A binder for this site on an alphaproteobacterial transglycosylase SLT domain-containing protein faces a surface of mixed charge. An arginine-rich helix lies beside an acidic loop, and any group that pairs with either must compete with water.

Target sequence: MHRRLFILGATASLGACVTNDPVDDPGDACEIFETQEGWWRSVKRAQRRWGAPPALQLAIMRQESGFDHNARPPRGRILFVFPGRRASSAHGYAQALRSTWEEYERARGDDGLDRNEFSDAADFVSWYTSISHSELDIAYSDARSHYLAYHEGRGGYRRGSYSGNSSLLAAAARVQSYHDTYAAQLDRCDGRLNRGWLPF

Starting minibinder, 86 residues: MDIRLTRRQRARLQAAAAEALAHFRQLESQLAEARSGGNRDLAAELSEAAETVKGTHRSIRKILDDAEDEDYRRAERGEPDDEDDD

Predicted starting complex, target first:
Amino acid sequence: MHRRLFILGATASLGACVTNDPVDDPGDACEIFETQEGWWRSVKRAQRRWGAPPALQLAIMRQESGFDHNARPPRGRILFVFPGRRASSAHGYAQALRSTWEEYERARGDDGLDRNEFSDAADFVSWYTSISHSELDIAYSDARSHYLAYHEGRGGYRRGSYSGNSSLLAAAARVQSYHDTYAAQLDRCDGRLNRGWLPF
Amino acid sequence: MDIRLTRRQRARLQAAAAEALAHFRQLESQLAEARSGGNRDLAAELSEAAETVKGTHRSIRKILDDAEDEDYRRAERGEPDDEDDD
Repeated sequence: MHRRLFILGATASLGACVTNDPVDDPGDACEIFETQEGWWRSVKRAQRRWGAPPALQLAIMRQESGFDHNARPPRGRILFVFPGRRASSAHGYAQALRSTWEEYERARGDDGLDRNEFSDAADFVSWYTSISHSELDIAYSDARSHYLAYHEGRGGYRRGSYSGNSSLLAAAARVQSYHDTYAAQLDRCDGRLNRGWLPF
Repeated sequence: MDIRLTRRQRARLQAAAAEALAHFRQLESQLAEARSGGNRDLAAELSEAAETVKGTHRSIRKILDDAEDEDYRRAERGEPDDEDDD
């Protein structure tokens, strides 16, 4: 009879304090990055790789996922990016989403990426917007146009497919407002955020 | 955590990540076969195994990403990279 069936962690699961803290205030980028472990590093890495500023990344992800600030991940997952939520059923848009994600995975050289992980979602958004920046000549501060290209595809953006869509235009305006607020906030706290990286 | 990798350690982790991903693909293929054959108990077990291997790949990639971040931070401070230590 072996005695190493002692499951030390059976009660410790409660003591682990499921501290996957929800985003308390989605309007405060400084608080978001100060409280969400690893998120600042993730957006800075994505910026280094692709160019998109953290404020643009966060604004698009806020619009797409809403930062479910009461989320408890009993399964450990929160979806942050849905580049095709506008047509997820039998309309064939899911195939276009798959091809876009596969293109991203080829650009990364890694097809094991997970849309439900913040780091991968931030990196994907940055990759997508970097191509919009270079191919469509959209400044990174023009979050409205970046969101239109993100939602409609770059081809749809060129054709002006959004022009009759008042709901989409309102969403793009909100993304611009999120970006501008986040950019101003990050101008005030990025020194603190960067020091949190350093071992002193 | 600040992760530093030698050139050799990085190459070995990159190879391990590629191997984990290959195993994940094999389990996905077997999962698809189990579902097609109506073997629900096997499909459930294979799905769990596939998720575990995918988690292993992610953990390795996180180490590589953290090391990349540390390399950039050290370069900005003017610190040299670690040498191969074998």

All structures and binding outcomes here are computed predictions, not measurements. Each mutant is made from, and compared with, the best design so far, called the reference.

The first mutant changes binder Arg73 to Phe, and predicted binding improves over the start. In the binder's second helix, Arg73 lies against target Trp197 and Leu198 and hydrogen bonds to the Trp197 backbone. Phe73 instead meets target Arg41, Lys44 and Asn194, where the hydrocarbon stems of the basic side chains plausibly suit an aromatic ring. Nearby salt bridges also rearrange. This mutant becomes the reference.

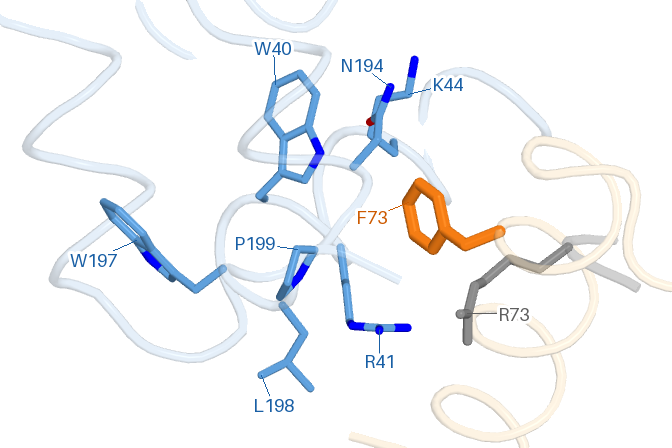
Arg73 to Phe near target Arg41, Lys44, Asn194 and Trp197, with the old side chain gray, the new one orange and target residues blue. These views use one predicted model apiece and draw its polar contacts as dashes; only those that persist from model to model count as bonds in the text.

His57 to Tyr renders the binder neither more nor less potent in the prediction. Both side chains, on the second helix, hydrogen bond to target Asp110 and touch Gly112, so one polar ring seems to stand in for the other. His57 stays.

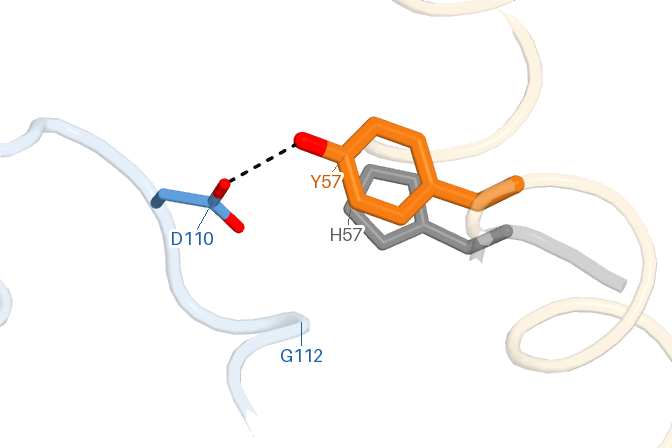
His57 to Tyr beside target Asp110 and Gly112.

Lys54 to Thr and Asp69 to Tyr, placed together in the reference, shift predicted binding sharply for the worse. On the second helix, Lys54 contacts the target loop from Gly112 to Asp114, while Asp69 forms salt bridges with target Arg45 and Arg48. The mutant cannot be placed reliably on the target. Lost reach, lost charge or added bulk could each be responsible.

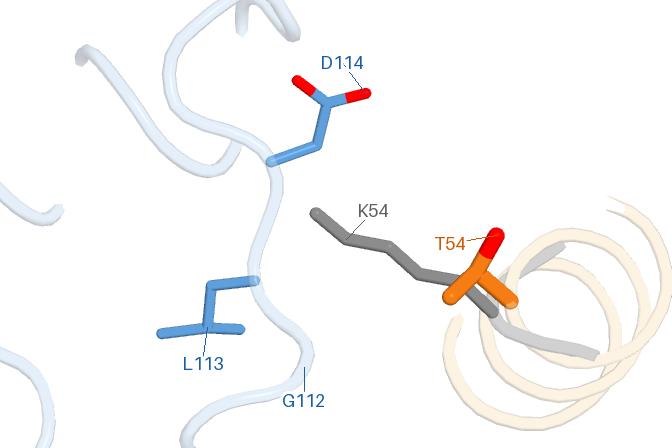
Lys54 to Thr, overlaid on the reference pose, with target Gly112, Leu113 and Asp114.

Modeled next is Arg25 to Lys, which appears to impair binding. This first-helix position keeps its salt bridge to target Asp111 but no longer packs against it. Arginine's broad, flat guanidinium group may supply a fit that charge alone does not.

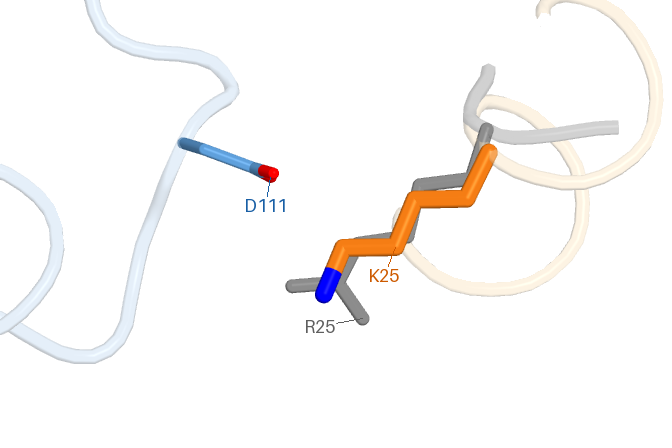
Arg25 to Lys beside target Asp111.

For Asp65 to Trp, the prediction is greatly weakened binding. Asp65, on the second helix, rests against target Arg45 and pairs with its charge. Tryptophan is neutral and much larger, probably a poor match for this spot, and no dependable bound arrangement emerges.

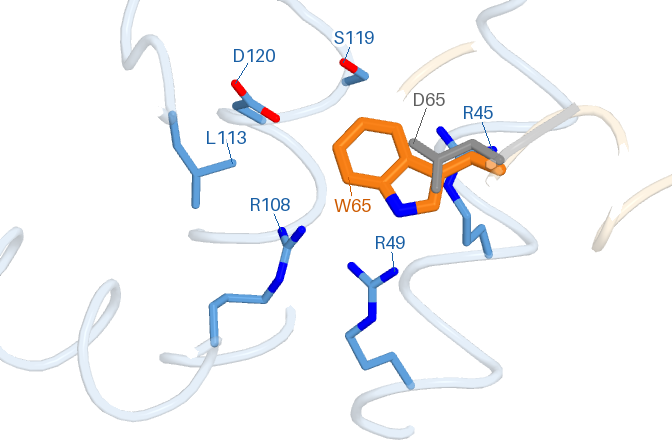
Asp65 to Trp, overlaid on the reference pose, near target Arg45 and Arg49.

Arg58 to Asn makes the binder far less potent in the model. Arg58 extends from the second helix to target Glu117, whereas asparagine only grazes Gly112. A short, neutral side chain seems unable to serve this acidic region.

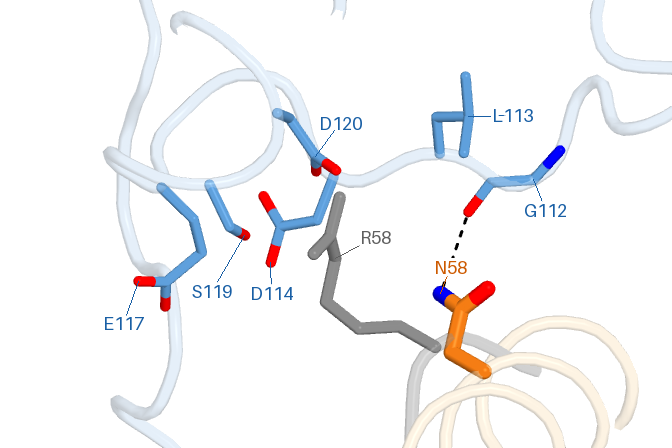
Arg58 to Asn near target Gly112, Glu117 and Asp120.

Asp65 to Gln, introduced into the reference, shifts predicted binding unfavorably. Glutamine still lies against target Arg45 but forms no salt bridge, and binder Glu68 loses its own with target Arg48. Together with the tryptophan result, this suggests that negative charge matters here and that bulk adds a further penalty.

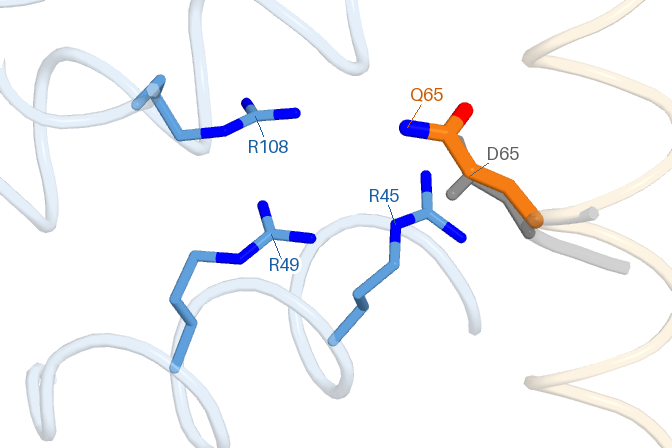
Asp65 to Gln near target Arg45, Arg49 and Arg108.

When Arg58 to His is modeled, binding appears to suffer. Histidine preserves the contact with target Glu117, perhaps explaining why it costs less than asparagine. It is mostly uncharged, however, and likely complements the surrounding acids less well than arginine.

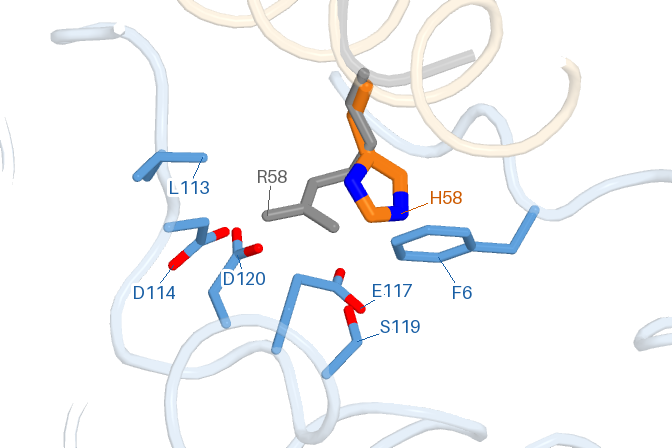
Arg58 to His near target Asp114, Glu117 and Asp120.

With Glu79 to Asp, predicted binding is unchanged. Neither acid makes a lasting target contact from this binder loop position, so shortening the side chain has little to disturb. Glu79 is retained.

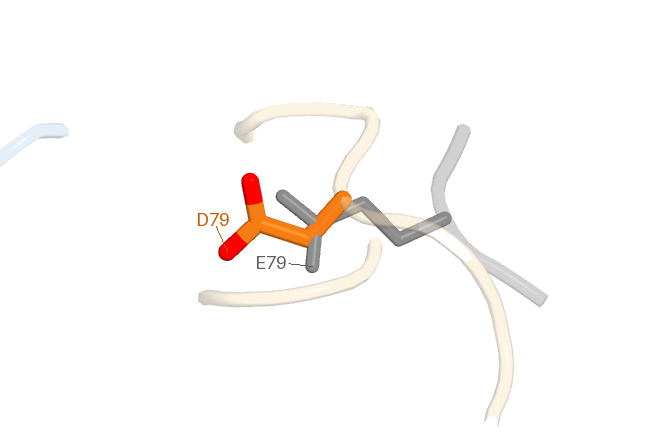
Glu79 to Asp, with no target residue close enough to draw.

Glu68 to Met combined with Phe73 to Leu is predicted to render the binder much less potent. In the reference, second-helix Glu68 pairs with target Arg48, and Phe73 sits against target Arg41, Lys44 and Asn194. Without both the charge and the ring, the mutant has no convincing placement, and the separate costs cannot be read from it.

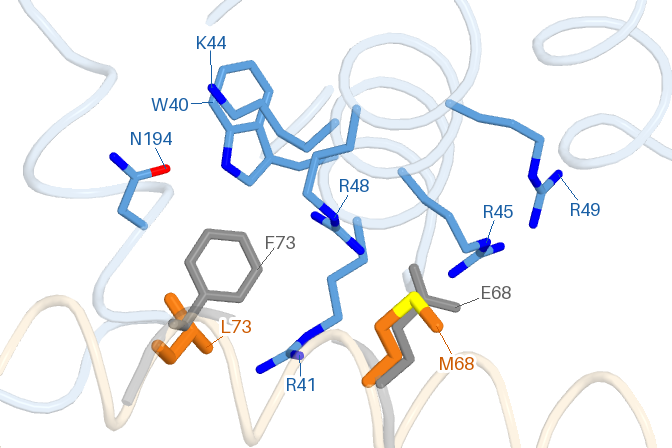
Glu68 to Met and Phe73 to Leu, overlaid on the reference pose, near target Arg41, Lys44, Arg48 and Asn194.

Placing Asp66 to Val in the reference lowers expected binding. Asp66, on the second helix, only brushes target Arg41, and valine makes no consistent contact. So small a change explains little, although losing negative charge near the basic helix may contribute.

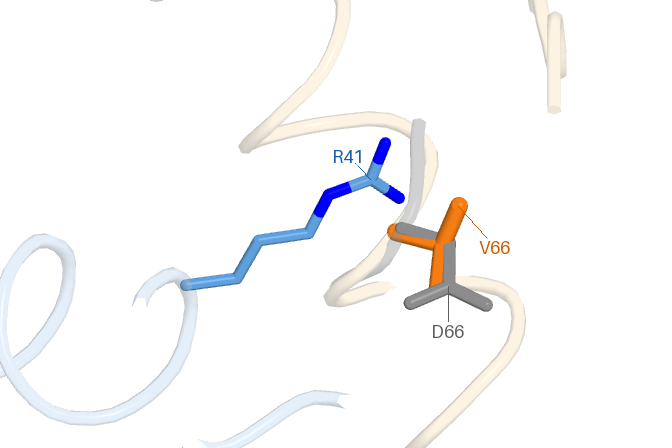
Asp66 to Val beside target Arg41.

The substitution modeled here, Asp2 to Ser, appears to leave binding unaffected. Neither residue engages the target steadily from the binder's N-terminal loop, and the reference keeps Asp2.

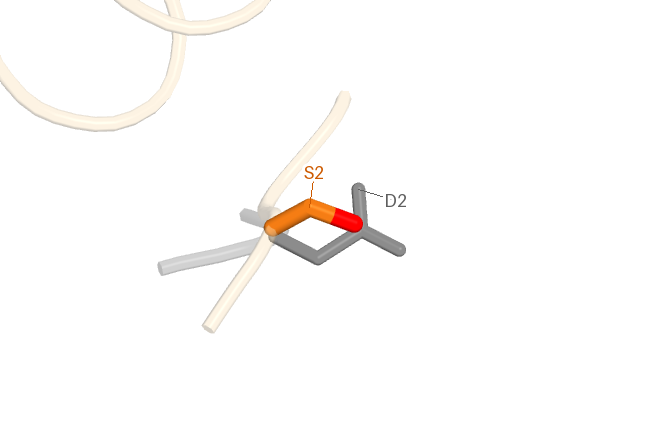
Asp2 to Ser, with no target residue within drawing range.

For His57 to Tyr with Tyr72 to Ala, predicted binding is far weaker. In the reference, His57 hydrogen bonds to target Asp110 and second-helix Tyr72 leans on target Arg48; the mutant's position is uncertain. Because Tyr57 alone is tolerated, removal of the Tyr72 ring is the likelier cause, consistent with the way aromatic faces pack against arginine.

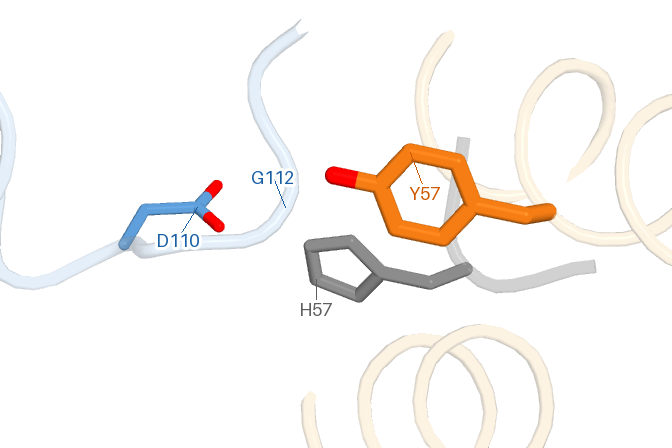
His57 to Tyr with target Asp110 and Gly112.

His57 to Met together with Glu70 to Asp renders the binder more potent in the prediction. Methionine gives up the hydrogen bond to target Asp110 and only skims the loop, while Asp70, on the second helix, preserves a salt bridge to target Arg41. Binder Asp66 and Asp69 gain polar contacts with that arginine, and binder Asp65 pairs with target Arg49. Better seating along the basic helix may explain the gain, but neither substitution can be credited alone. Both enter the reference.

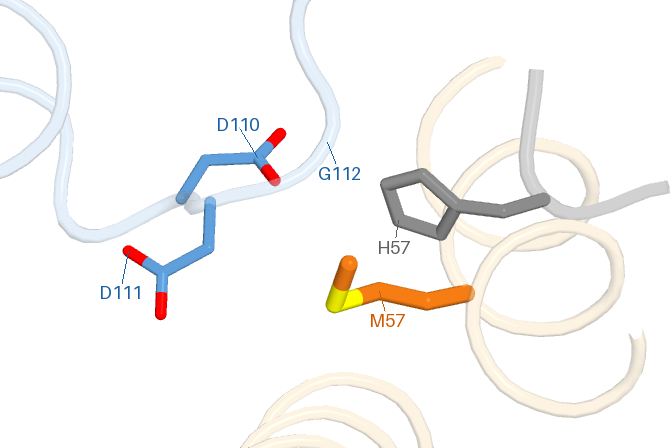
His57 to Met near target Asp110, Asp111 and Gly112.

Glu68 to Asp and Asp70 to Gln, placed in this reference, cause a large drop in predicted binding. The original acids pair with target Arg48 and Arg41, respectively. One substitution shortens the reach and the other removes the charge, so either could explain why no trustworthy complex is obtained.

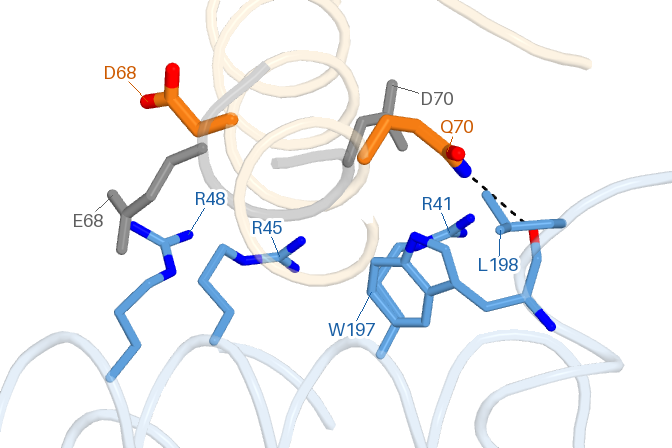
Glu68 to Asp and Asp70 to Gln near target Arg41, Arg45 and Arg48.

The next mutant modeled is Glu28 to Lys, and it appears to enhance binding. Glu28, on the first helix, has no stable target partner, whereas lysine packs against target Asp111 and forms a salt bridge with it. Reversing the charge plausibly turns repulsion from the acidic loop into attraction. Lys28 is carried forward.

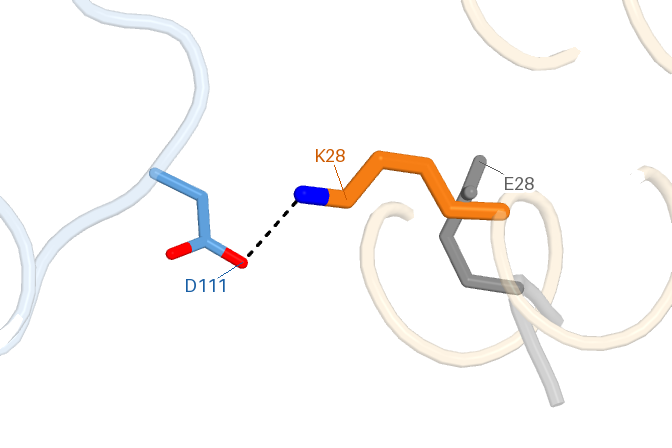
Glu28 to Lys beside target Asp111.

With Tyr72 to Glu, predicted binding weakens. Tyrosine spans target Lys44 and Arg48, but glutamate touches only Arg48. The binder shifts, and its Leu21 and Phe24 lose contacts with the acidic loop. Even among basic neighbors, this position seems to benefit more from a ring than from a complementary charge.

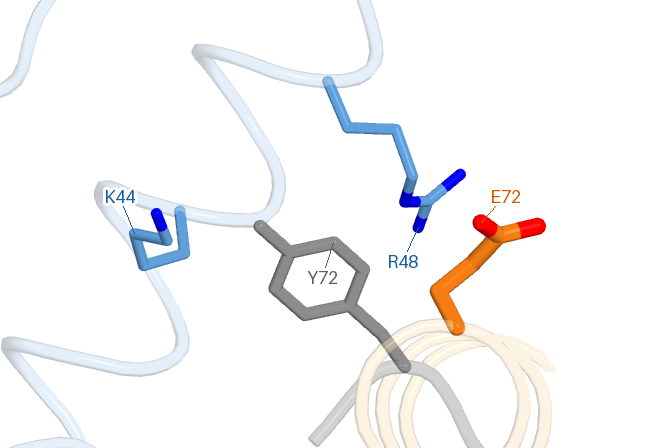
Tyr72 to Glu beside target Lys44 and Arg48.

Phe73 to Leu, on its own, is expected to make the binder less potent. Phenylalanine nestles among target Trp40, Arg41, Lys44 and Asn194; leucine keeps Asn194 but otherwise moves to Trp197 and Leu198, much where arginine sits in the start. The pose shifts, and binder Leu21 and Phe24 lose loop contacts. Hydrophobicity alone apparently cannot replace the flat ring.

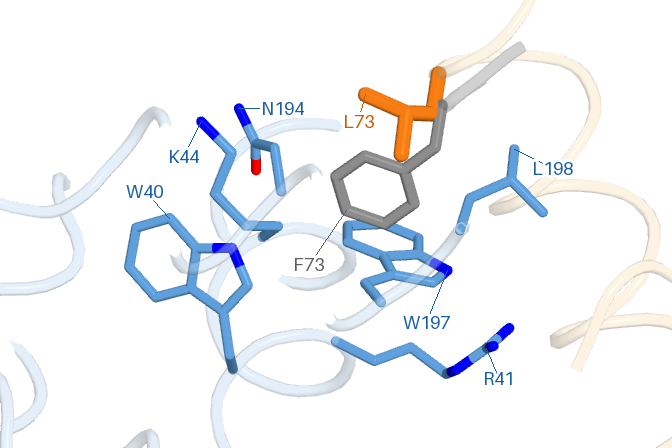
Phe73 to Leu near target Trp40, Arg41, Lys44, Asn194, Trp197 and Leu198.

The best design overall carries Glu28 to Lys, His57 to Met, Glu70 to Asp and Arg73 to Phe. It is predicted to bind far better than the start, and its interface is modeled with confidence.

Final sequence: MDIRLTRRQRARLQAAAAEALAHFRQLKSQLAEARSGGNRDLAAELSEAAETVKGTMRSIRKILDDAEDDDYFRAERGEPDDEDDD

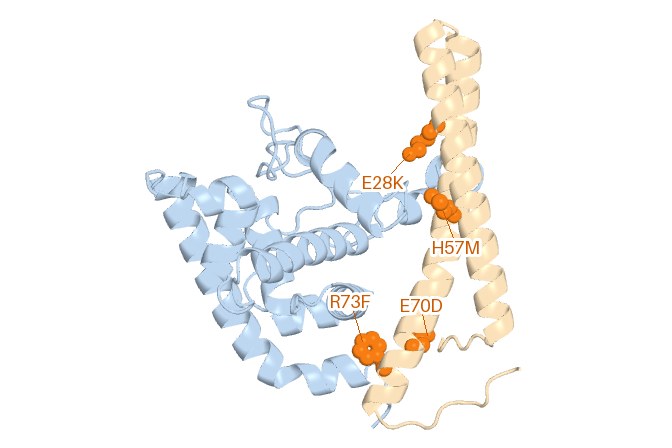
The final complex, with the target pale blue, the binder pale orange and side chains that differ from the start as orange spheres.

The predictions favor a binder that meets each charged region of this target with the opposite charge. Toward the acidic loop, they prefer Arg25 and Lys28 at target Asp111, and a long, basic Arg58 near target Glu117 and Asp120. Binder Arg61 also pairs with target Asp110, though it is never varied. Toward the basic helix, they favor acids at binder positions 65, 66, 68, 69 and 70, facing target Arg41, Arg45 and Arg48, with single substitutions supporting this only at 65 and 66. Beside these acids they favor aromatic rings, Tyr72 and Phe73, lying against the target's long basic side chains.

Binder position 57 accommodates varied side chains, and the substitutions at 2 and 79 make little difference. The changes to avoid, by these predictions, are neutralizing the acidic row or crowding it with bulky residues, replacing Arg25 or Arg58 with shorter side chains, and trading either ring for a charged or aliphatic group.